# A helical minibinder against a Treponema primitia SH3b protein

The target is an SH3b domain-containing protein from Treponema primitia, and the sequence used here may be just one domain of it. The site is a patch of beta strands bordered by loops, mixing aromatic rings with serines and arginines.

Target sequence: MALLLYGCKRGPEEIPMIPPSTPPLSRSVIGYGVISSSYTHVQNEPAPESVSLGYLRRGSVAEIVERRIITRGGSGEAWIRVNGPYRGWIKEEGVQIYDNEAQAQTASESLSQ

The starting binder, a helical protein of 81 residues: HERRARRFARRLIRRVRKYLSPRQFRRLMRMAEENVEAALRQLHRDIARLYATDRKAYRRAMKIFFESLEAFDAEMRALAA

Here is the predicted structure of the unmutated complex.
Amino acid sequence: MALLLYGCKRGPEEIPMIPPSTPPLSRSVIGYGVISSSYTHVQNEPAPESVSLGYLRRGSVAEIVERRIITRGGSGEAWIRVNGPYRGWIKEEGVQIYDNEAQAQTASESLSQ
Amino acid sequence: HERRARRFARRLIRRVRKYLSPRQFRRLMRMAEENVEAALRQLHRDIARLYATDRKAYRRAMKIFFESLEAFDAEMRALAA
């Protein structure tokens, strides 16, 4: 019955000995990304020259909370802001995007060989 | 493939050695013997610190780091095929 611990937003789920400082329900999730490239930077700005906060490997699943198109030299690059092991920006190239977590999890499993 | 991953990590640490202090280099080489993923995550952190002090070095070392990871992943996928 671990589901009560994770799914009950007003009860035992917060029993984890201390409540999270940023409750999941306050996030505005617009999709779920699965890293399909080998590795991708998680950056502090949607720009390749910004600070790399960390990296995600193929099969990583991240919640998407924002999408932005950045134009350089007349061409646009899509960047997505994610939650997960790192909160930051990744290039959308090399990310498979799904509407719900279950679809993303299934895709992640098929990429993990 | 643990042996291949360890060899890869050691090569990468050596390839970016000029961006590392001697202490950082020795630490990373030790970590690579025990836990390749931890060594790679630590190497990434050590390179990321350059952003504040030497942006050109940061860019060059990060480029090497990620190009190397991509190449190694491609090699490992080819071997599994």

The structures and binding effects described here all come from computation, not from measurement.

The binder meets the site with helices 3 and 4. These lie across the target's strand residues Y39, H41, G54, Y55 and R57, reaching its S50–S52 loop on one side and its loop residues S38 and R58 on the other. Each round mutates the incumbent, the best design so far, and is judged against it.

## The central strands and their rim

Round 1 tries H to N at position 44, in helix 3, and the result is a probable improvement. The histidine hydrogen-bonds to target S52 and rests against S52, G54 and Y55. Asparagine keeps that bond and the G54 contact, and adds a bond to the S52 backbone. Elsewhere, binder E37 gains a hydrogen bond to target Y55, and binder F66 reaches target T40. A glycine leaves the neighbouring main chain accessible, and a compact amide seems better suited to it than a ring. N44 is carried forward.

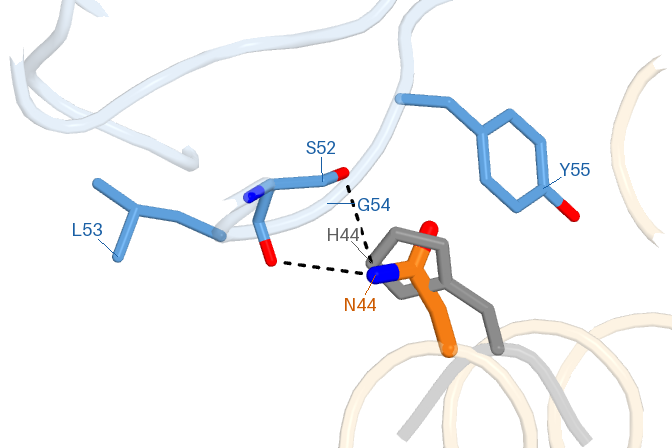
H to N at position 44 beside target S52, L53, G54 and Y55, with the old side chain gray, the new one orange and target residues blue. In every panel, a dashed line is a polar contact in that particular model; the text follows the consensus of the predictions, so the two can differ.

With E to D at position 70, in helix 4, round 2 is predicted to engage the target far less well than the incumbent. The glutamate only grazes target Y39, and the aspartate only grazes S38 and Y39. Binder F66 loses target T40, and binder R77 no longer leans on target R58, but such small shifts hardly explain so large a drop. E70 stays.

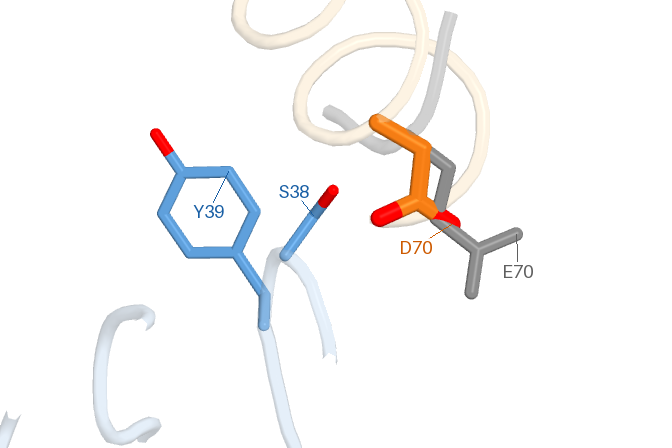
E to D at position 70, near target S38 and Y39.

Round 3 combines R to H at position 41 with N to H at position 44, a predicted loss for binding. Binder R41 lies against target Y55 and hydrogen-bonds to its backbone. Histidine there keeps the ring contact and both touches and bonds to target Y86, but gives up the backbone bond. At 44, histidine spreads over target S52 through Y55 and likewise loses its backbone bond. Binder E37 also drops its bond to Y55, and binder M62 leaves target H41 and S52. Broader contact apparently fails to repay the lost bonds, though the two mutations cannot be separated here. Neither is kept.

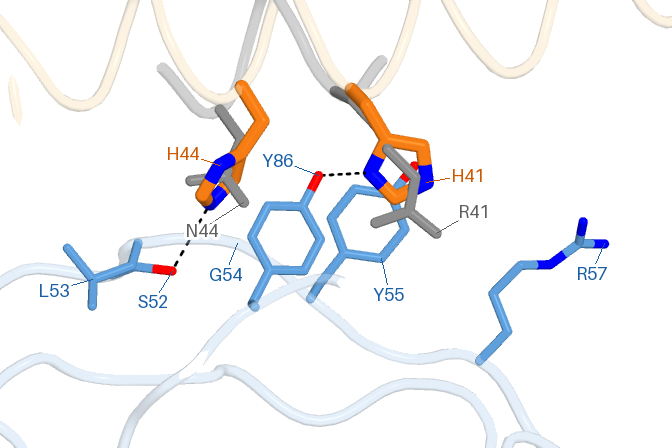
R to H at position 41 and N to H at position 44, with target S52 through Y55, R57 and Y86.

For round 4, L to I at position 50 together with F to R at position 66, the model gives improved binding. Position 50, in helix 3, has no lasting contact with the target in either form. In helix 4, F66 lies against target Y39, T40, H41 and Y55, whereas arginine keeps only H41 and hydrogen-bonds to Q43. Binder F65 now meets H41 too. Against that, binder M62 loses H41, and target R58 loses its salt bridge with binder D73 and its contact with binder R77. The long polar side chain may help by reaching Q43, but this round alone cannot divide the credit. Both mutations join the incumbent.

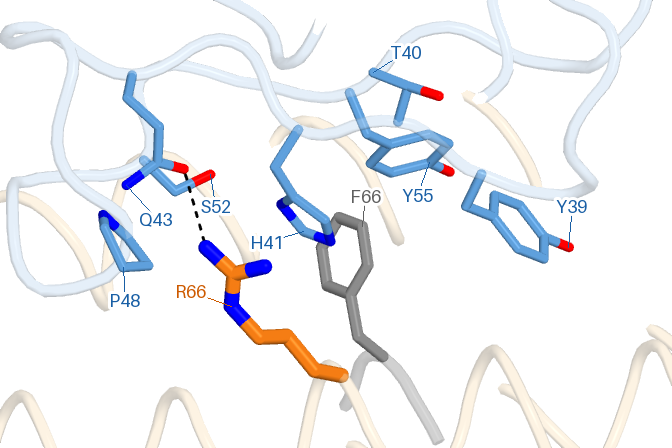
F to R at position 66, among target Y39, T40, H41, Q43 and Y55.

## Behind the interface and around the target's arginines

Round 5, A to V at position 32, is a probable impairment, and a large one. This helix 2 alanine makes no consistent contact with the target, yet the valine variant cannot be placed on the target with confidence. Contacts offer no explanation. Valine is bulkier and a poorer helix former, so it may disturb the binder's own fold. A32 stays.

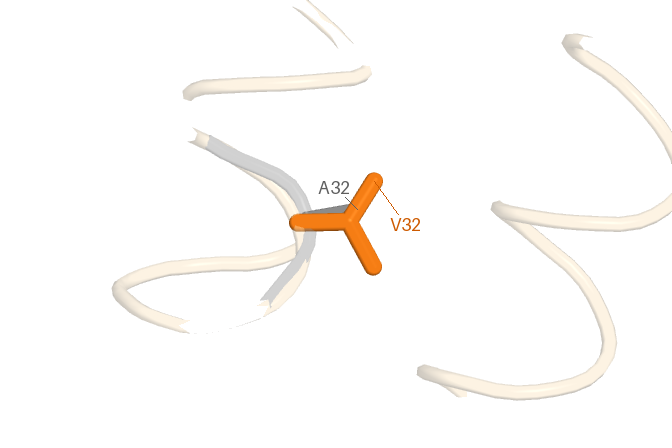
A to V at position 32, with the variant laid onto the earlier pose and no target residue close enough to draw.

With R to Q at position 77, round 6 is expected to engage the target better than the incumbent does. The arginine, near the end of helix 4, puts a positive charge close to target R58. Glutamine is neutral, still comfortable in a helix, and only brushes R58. It makes no new bond, so relief of repulsion is the likely reason. Q77 is carried forward.

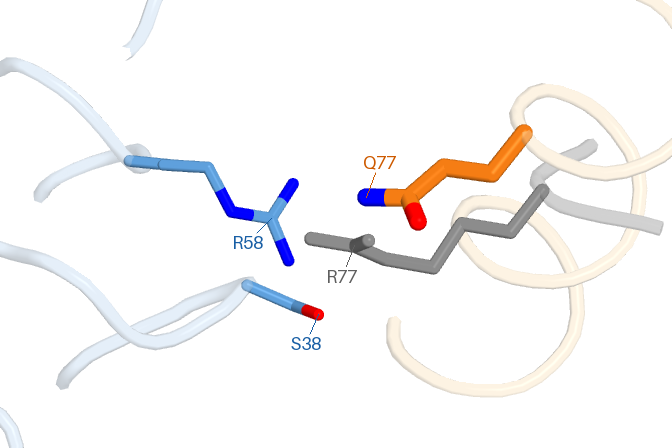
R to Q at position 77, near target S38 and R58.

Round 7 pairs E to Y at position 37 with D to Q at position 73, and is a large computed loss for binding. In the incumbent, binder E37 forms a salt bridge with target R57 and both touches and hydrogen-bonds to Y55. Binder D73 does the same with target S38, and its salt bridge to R58 is by now restored. The double mutant has no reliable docked arrangement. Removing the acidic partners of both arginines is a plausible cause, though either mutation might dominate. Both are discarded.

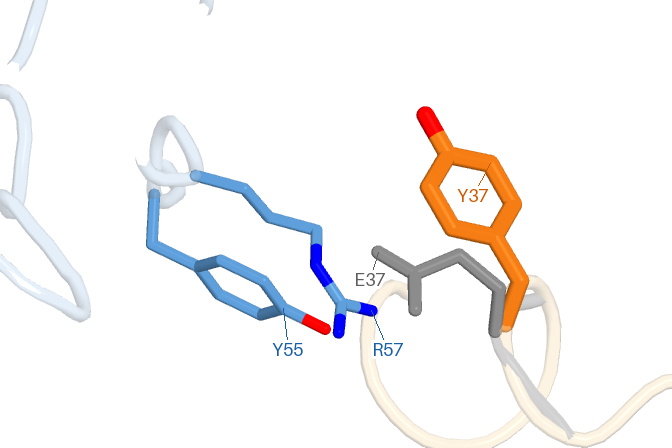
E to Y at position 37 by target Y55 and R57, with the variant laid onto the earlier pose.

## Target Y55 and the serine loop

For R to M at position 41, in round 8, the prediction is impaired binding. The incumbent's arginine lies along target Y55, bonds to its backbone and now also bonds to Y86. Methionine has length but no hydrogen-bond donor in its side chain, and manages only a glancing touch on Y86. Binder Y58 gains contact with target V51, which apparently does not compensate. R41 stays.

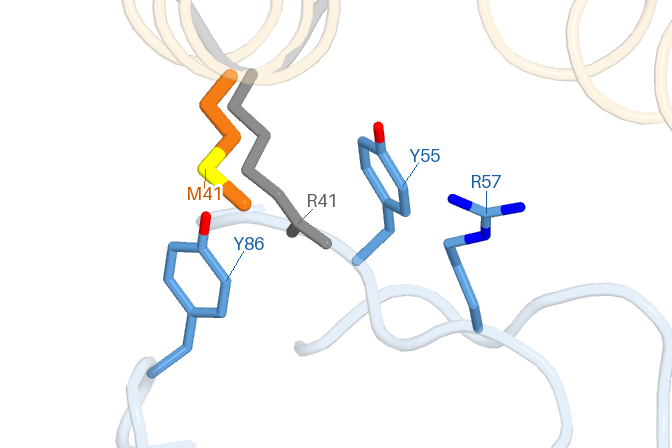
R to M at position 41, with target Y55, R57 and Y86.

Round 9 makes Y to F at position 58, in helix 4: probably a severe impairment. The binder's tyrosine hydrogen-bonds to the backbone of target S50 and S52, while phenylalanine merely skims the loop from E49 to S52. Only the hydroxyl differs, so this is strong evidence that those bonds anchor the loop in the model. Y58 stays.

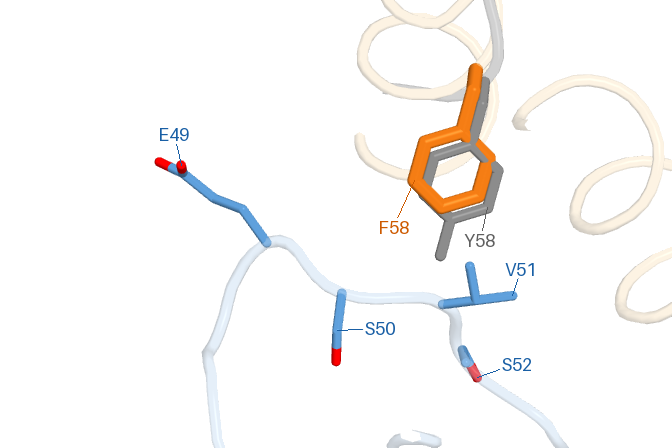
Y to F at position 58, facing target E49, S50, V51 and S52.

With A to Y at position 48, in helix 3, round 10 is modelled as engaging the target less well than the incumbent. The alanine is just within reach of target V51 and S52, and tyrosine makes real contact with V51. Binder Y58 also settles against V51, but loses its bond to the backbone of target S50. The added bulk seems to buy nonpolar contact at the price of the loop's hydrogen-bond geometry. A48 stays.

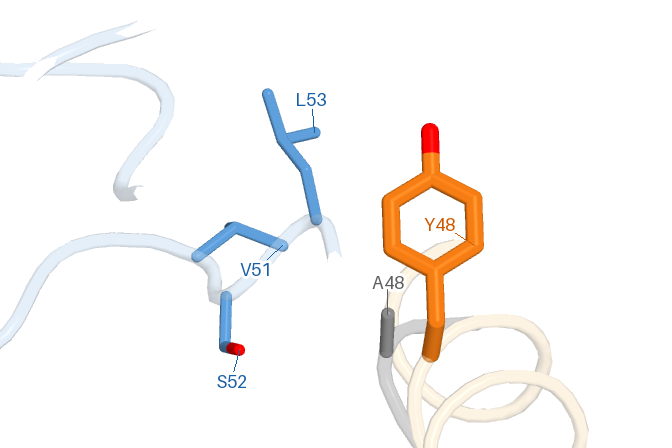
A to Y at position 48, beside target V51, S52 and L53.

Round 11, M to E at position 62 with D to E at position 73, is predicted to be a heavy loss for binding. In the incumbent, binder M62 sits against target S52, and binder D73 engages target S38 and R58. The variant yields no trustworthy complex. A charge at 62 may be costly to bury, or the longer acid at 73 may overshoot its partners, and the pairing leaves this unresolved. Neither is kept.

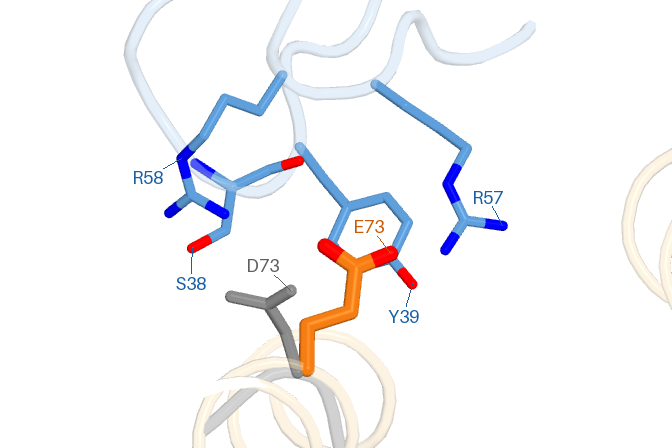
D to E at position 73 near target S38, Y39, R57 and R58, with the variant laid onto the earlier pose.

For round 12, L to V at position 40 with F to L at position 65, the model gives greatly impaired binding. Binder L40 is only marginally in contact with target Y55, while binder F65 lies against both H41 and Y55. The variant's position on the target is uncertain, so there are no new contacts to read. Both side chains shrink, which could leave a gap over Y55 or loosen the two helices, but neither mutation is isolated. The incumbent stands.

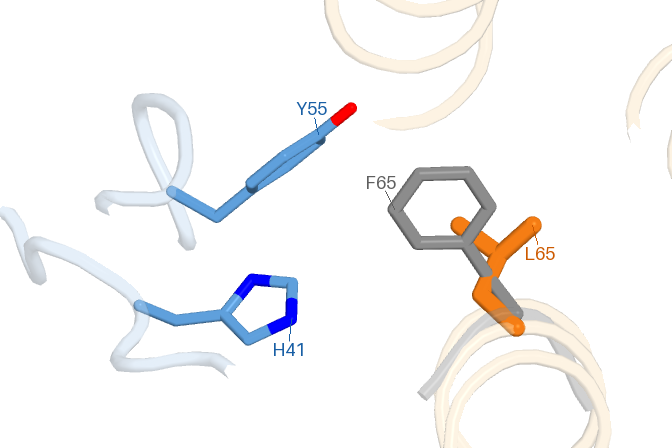
F to L at position 65 by target H41 and Y55, with the variant laid onto the earlier pose.

Round 13 tries R to Y at position 41, a probable impairment. Tyrosine rests against target Y55 and Y86, but forms none of the arginine's hydrogen bonds to them. Binder E37 loses its bond to Y55, and binder Y58 trades its bond to the target's S50 backbone for contact with V51. As with methionine, nonpolar contact seems no substitute for a well-placed donor. R41 is retained.

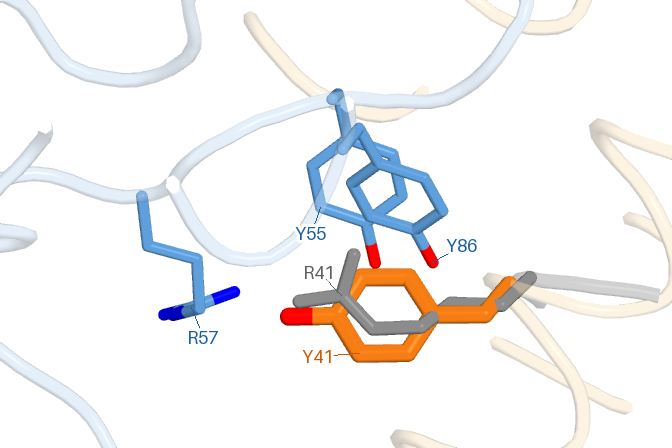
R to Y at position 41, with target Y55, R57 and Y86.

With Y to I at position 58, round 14 is expected to engage the target far worse than the incumbent. Isoleucine has neither the reach nor the hydroxyl to bond to the backbone of target S50 and S52, and the model finds no convincing placement for the binder. This agrees with the phenylalanine result in suggesting that hydrophobicity is not enough here. Y58 is retained.

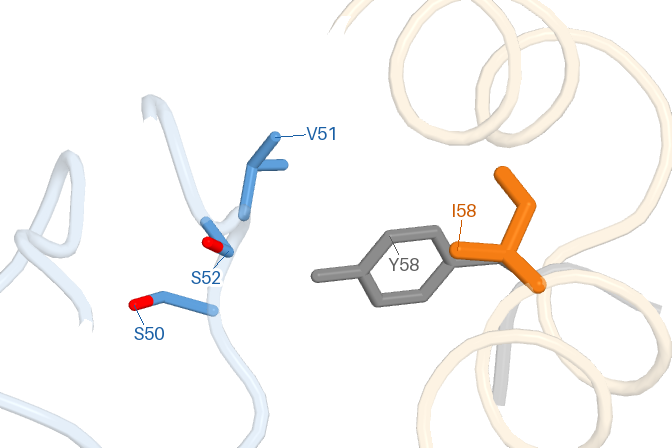
Y to I at position 58 by target S50, V51 and S52, with the variant laid onto the earlier pose.

## Across the aromatic face

Round 15, R to F at position 66, is a large predicted loss for binding. The restored phenylalanine lies against target Y39, H41 and Y55, but cannot make the arginine's hydrogen bond to Q43. Binder M62 regains target H41, while binder F65 loses it. Because I50 remains in place, this round isolates position 66: arginine is preferred in this background, perhaps for the Q43 bond and the room it leaves F65. R66 stays, and what I50 contributes remains unknown.

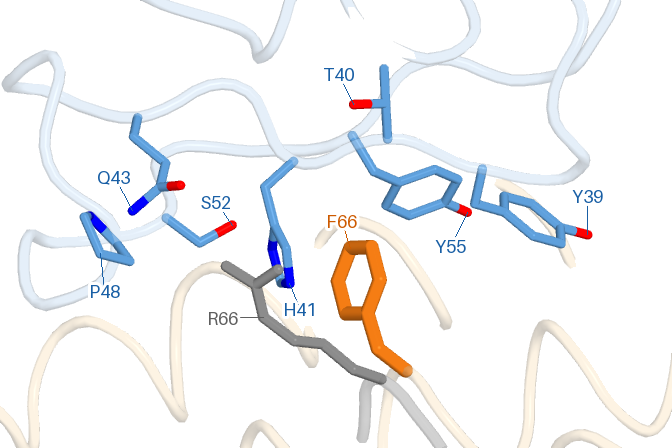
R to F at position 66, among target Y39, T40, H41, Q43 and Y55.

For R to F at position 41, round 16, the computed result is impaired binding. The ring keeps contact with target Y55, but the bonds to its backbone and to Y86 disappear, as does binder E37's bond to Y55. Binder Y58 again picks up target V51. Every replacement tried at 41, histidine included, loses the Y55 backbone bond, making that a likely common cause. The arginine is kept.

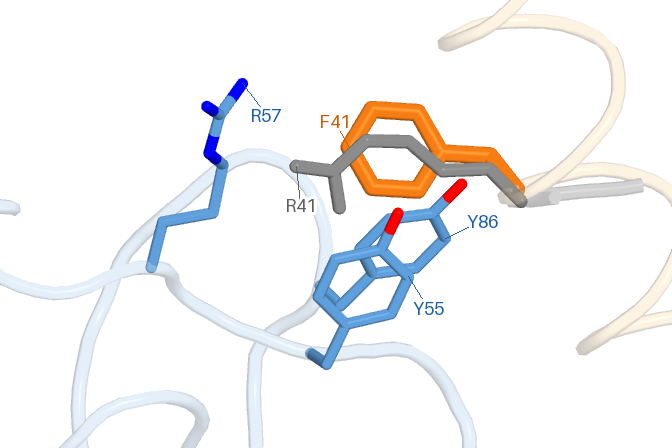
R to F at position 41, with target Y55, R57 and Y86.

Round 17, M to Y at position 62, is probably a major impairment. The methionine fits against target S52, whereas the tyrosine holds no persistent target contact and the binder adopts a different pose. A rigid ring may not fit where the flexible methionine does. M62 stays.

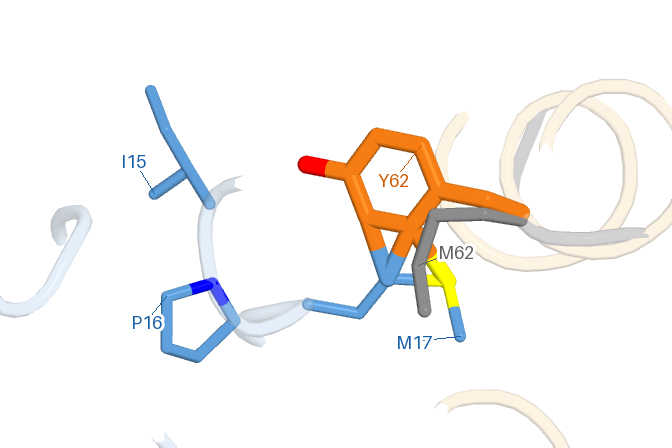
M to Y at position 62, with the old binder laid onto the new pose and target I15, P16 and M17 drawn.

## The resulting complex

The best design is the incumbent from round 6, carrying N44, I50, R66 and Q77. It is predicted to bind far better than the starting design, and its interface is modelled with confidence.

Final sequence: HERRARRFARRLIRRVRKYLSPRQFRRLMRMAEENVEAALRQLNRDIARIYATDRKAYRRAMKIFRESLEAFDAEMQALAA

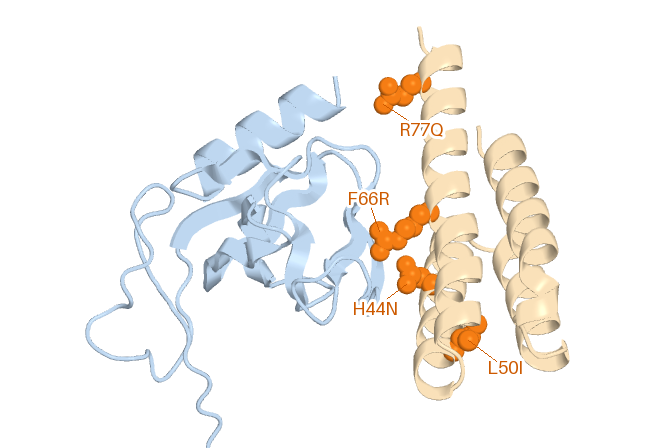
The whole final complex, with the target pale blue, the binder pale orange and the side chains that differ from the start as orange spheres.

## What this target wants

The predictions favor side chains that hydrogen-bond to the target's exposed backbone: tyrosine at binder position 58 for target S50 and S52, asparagine at 44 for S52, and arginine at 41 for Y55. They also favor arginine at 66, within reach of target Q43.

Between these anchors, the preferred design places binder F65 and L69 over the target's aromatic residues, M62 against target S52 and Y51 against target V51. Binder E37 and D73 pair with target R57 and R58, and position 77 does better as neutral glutamine than as arginine. The case for E37, D73 and F65 rests on contacts and double mutants, while Y51 and L69 are untested.

The models argue against trading hydrogen bonds for nonpolar contact at binder positions 41, 58 and 66, placing tyrosine at 48 or 62, and putting positive charge beside target R58. They also favor leaving binder A32 and E70 alone, since even modest changes there carry large predicted costs despite little or no contact with the target.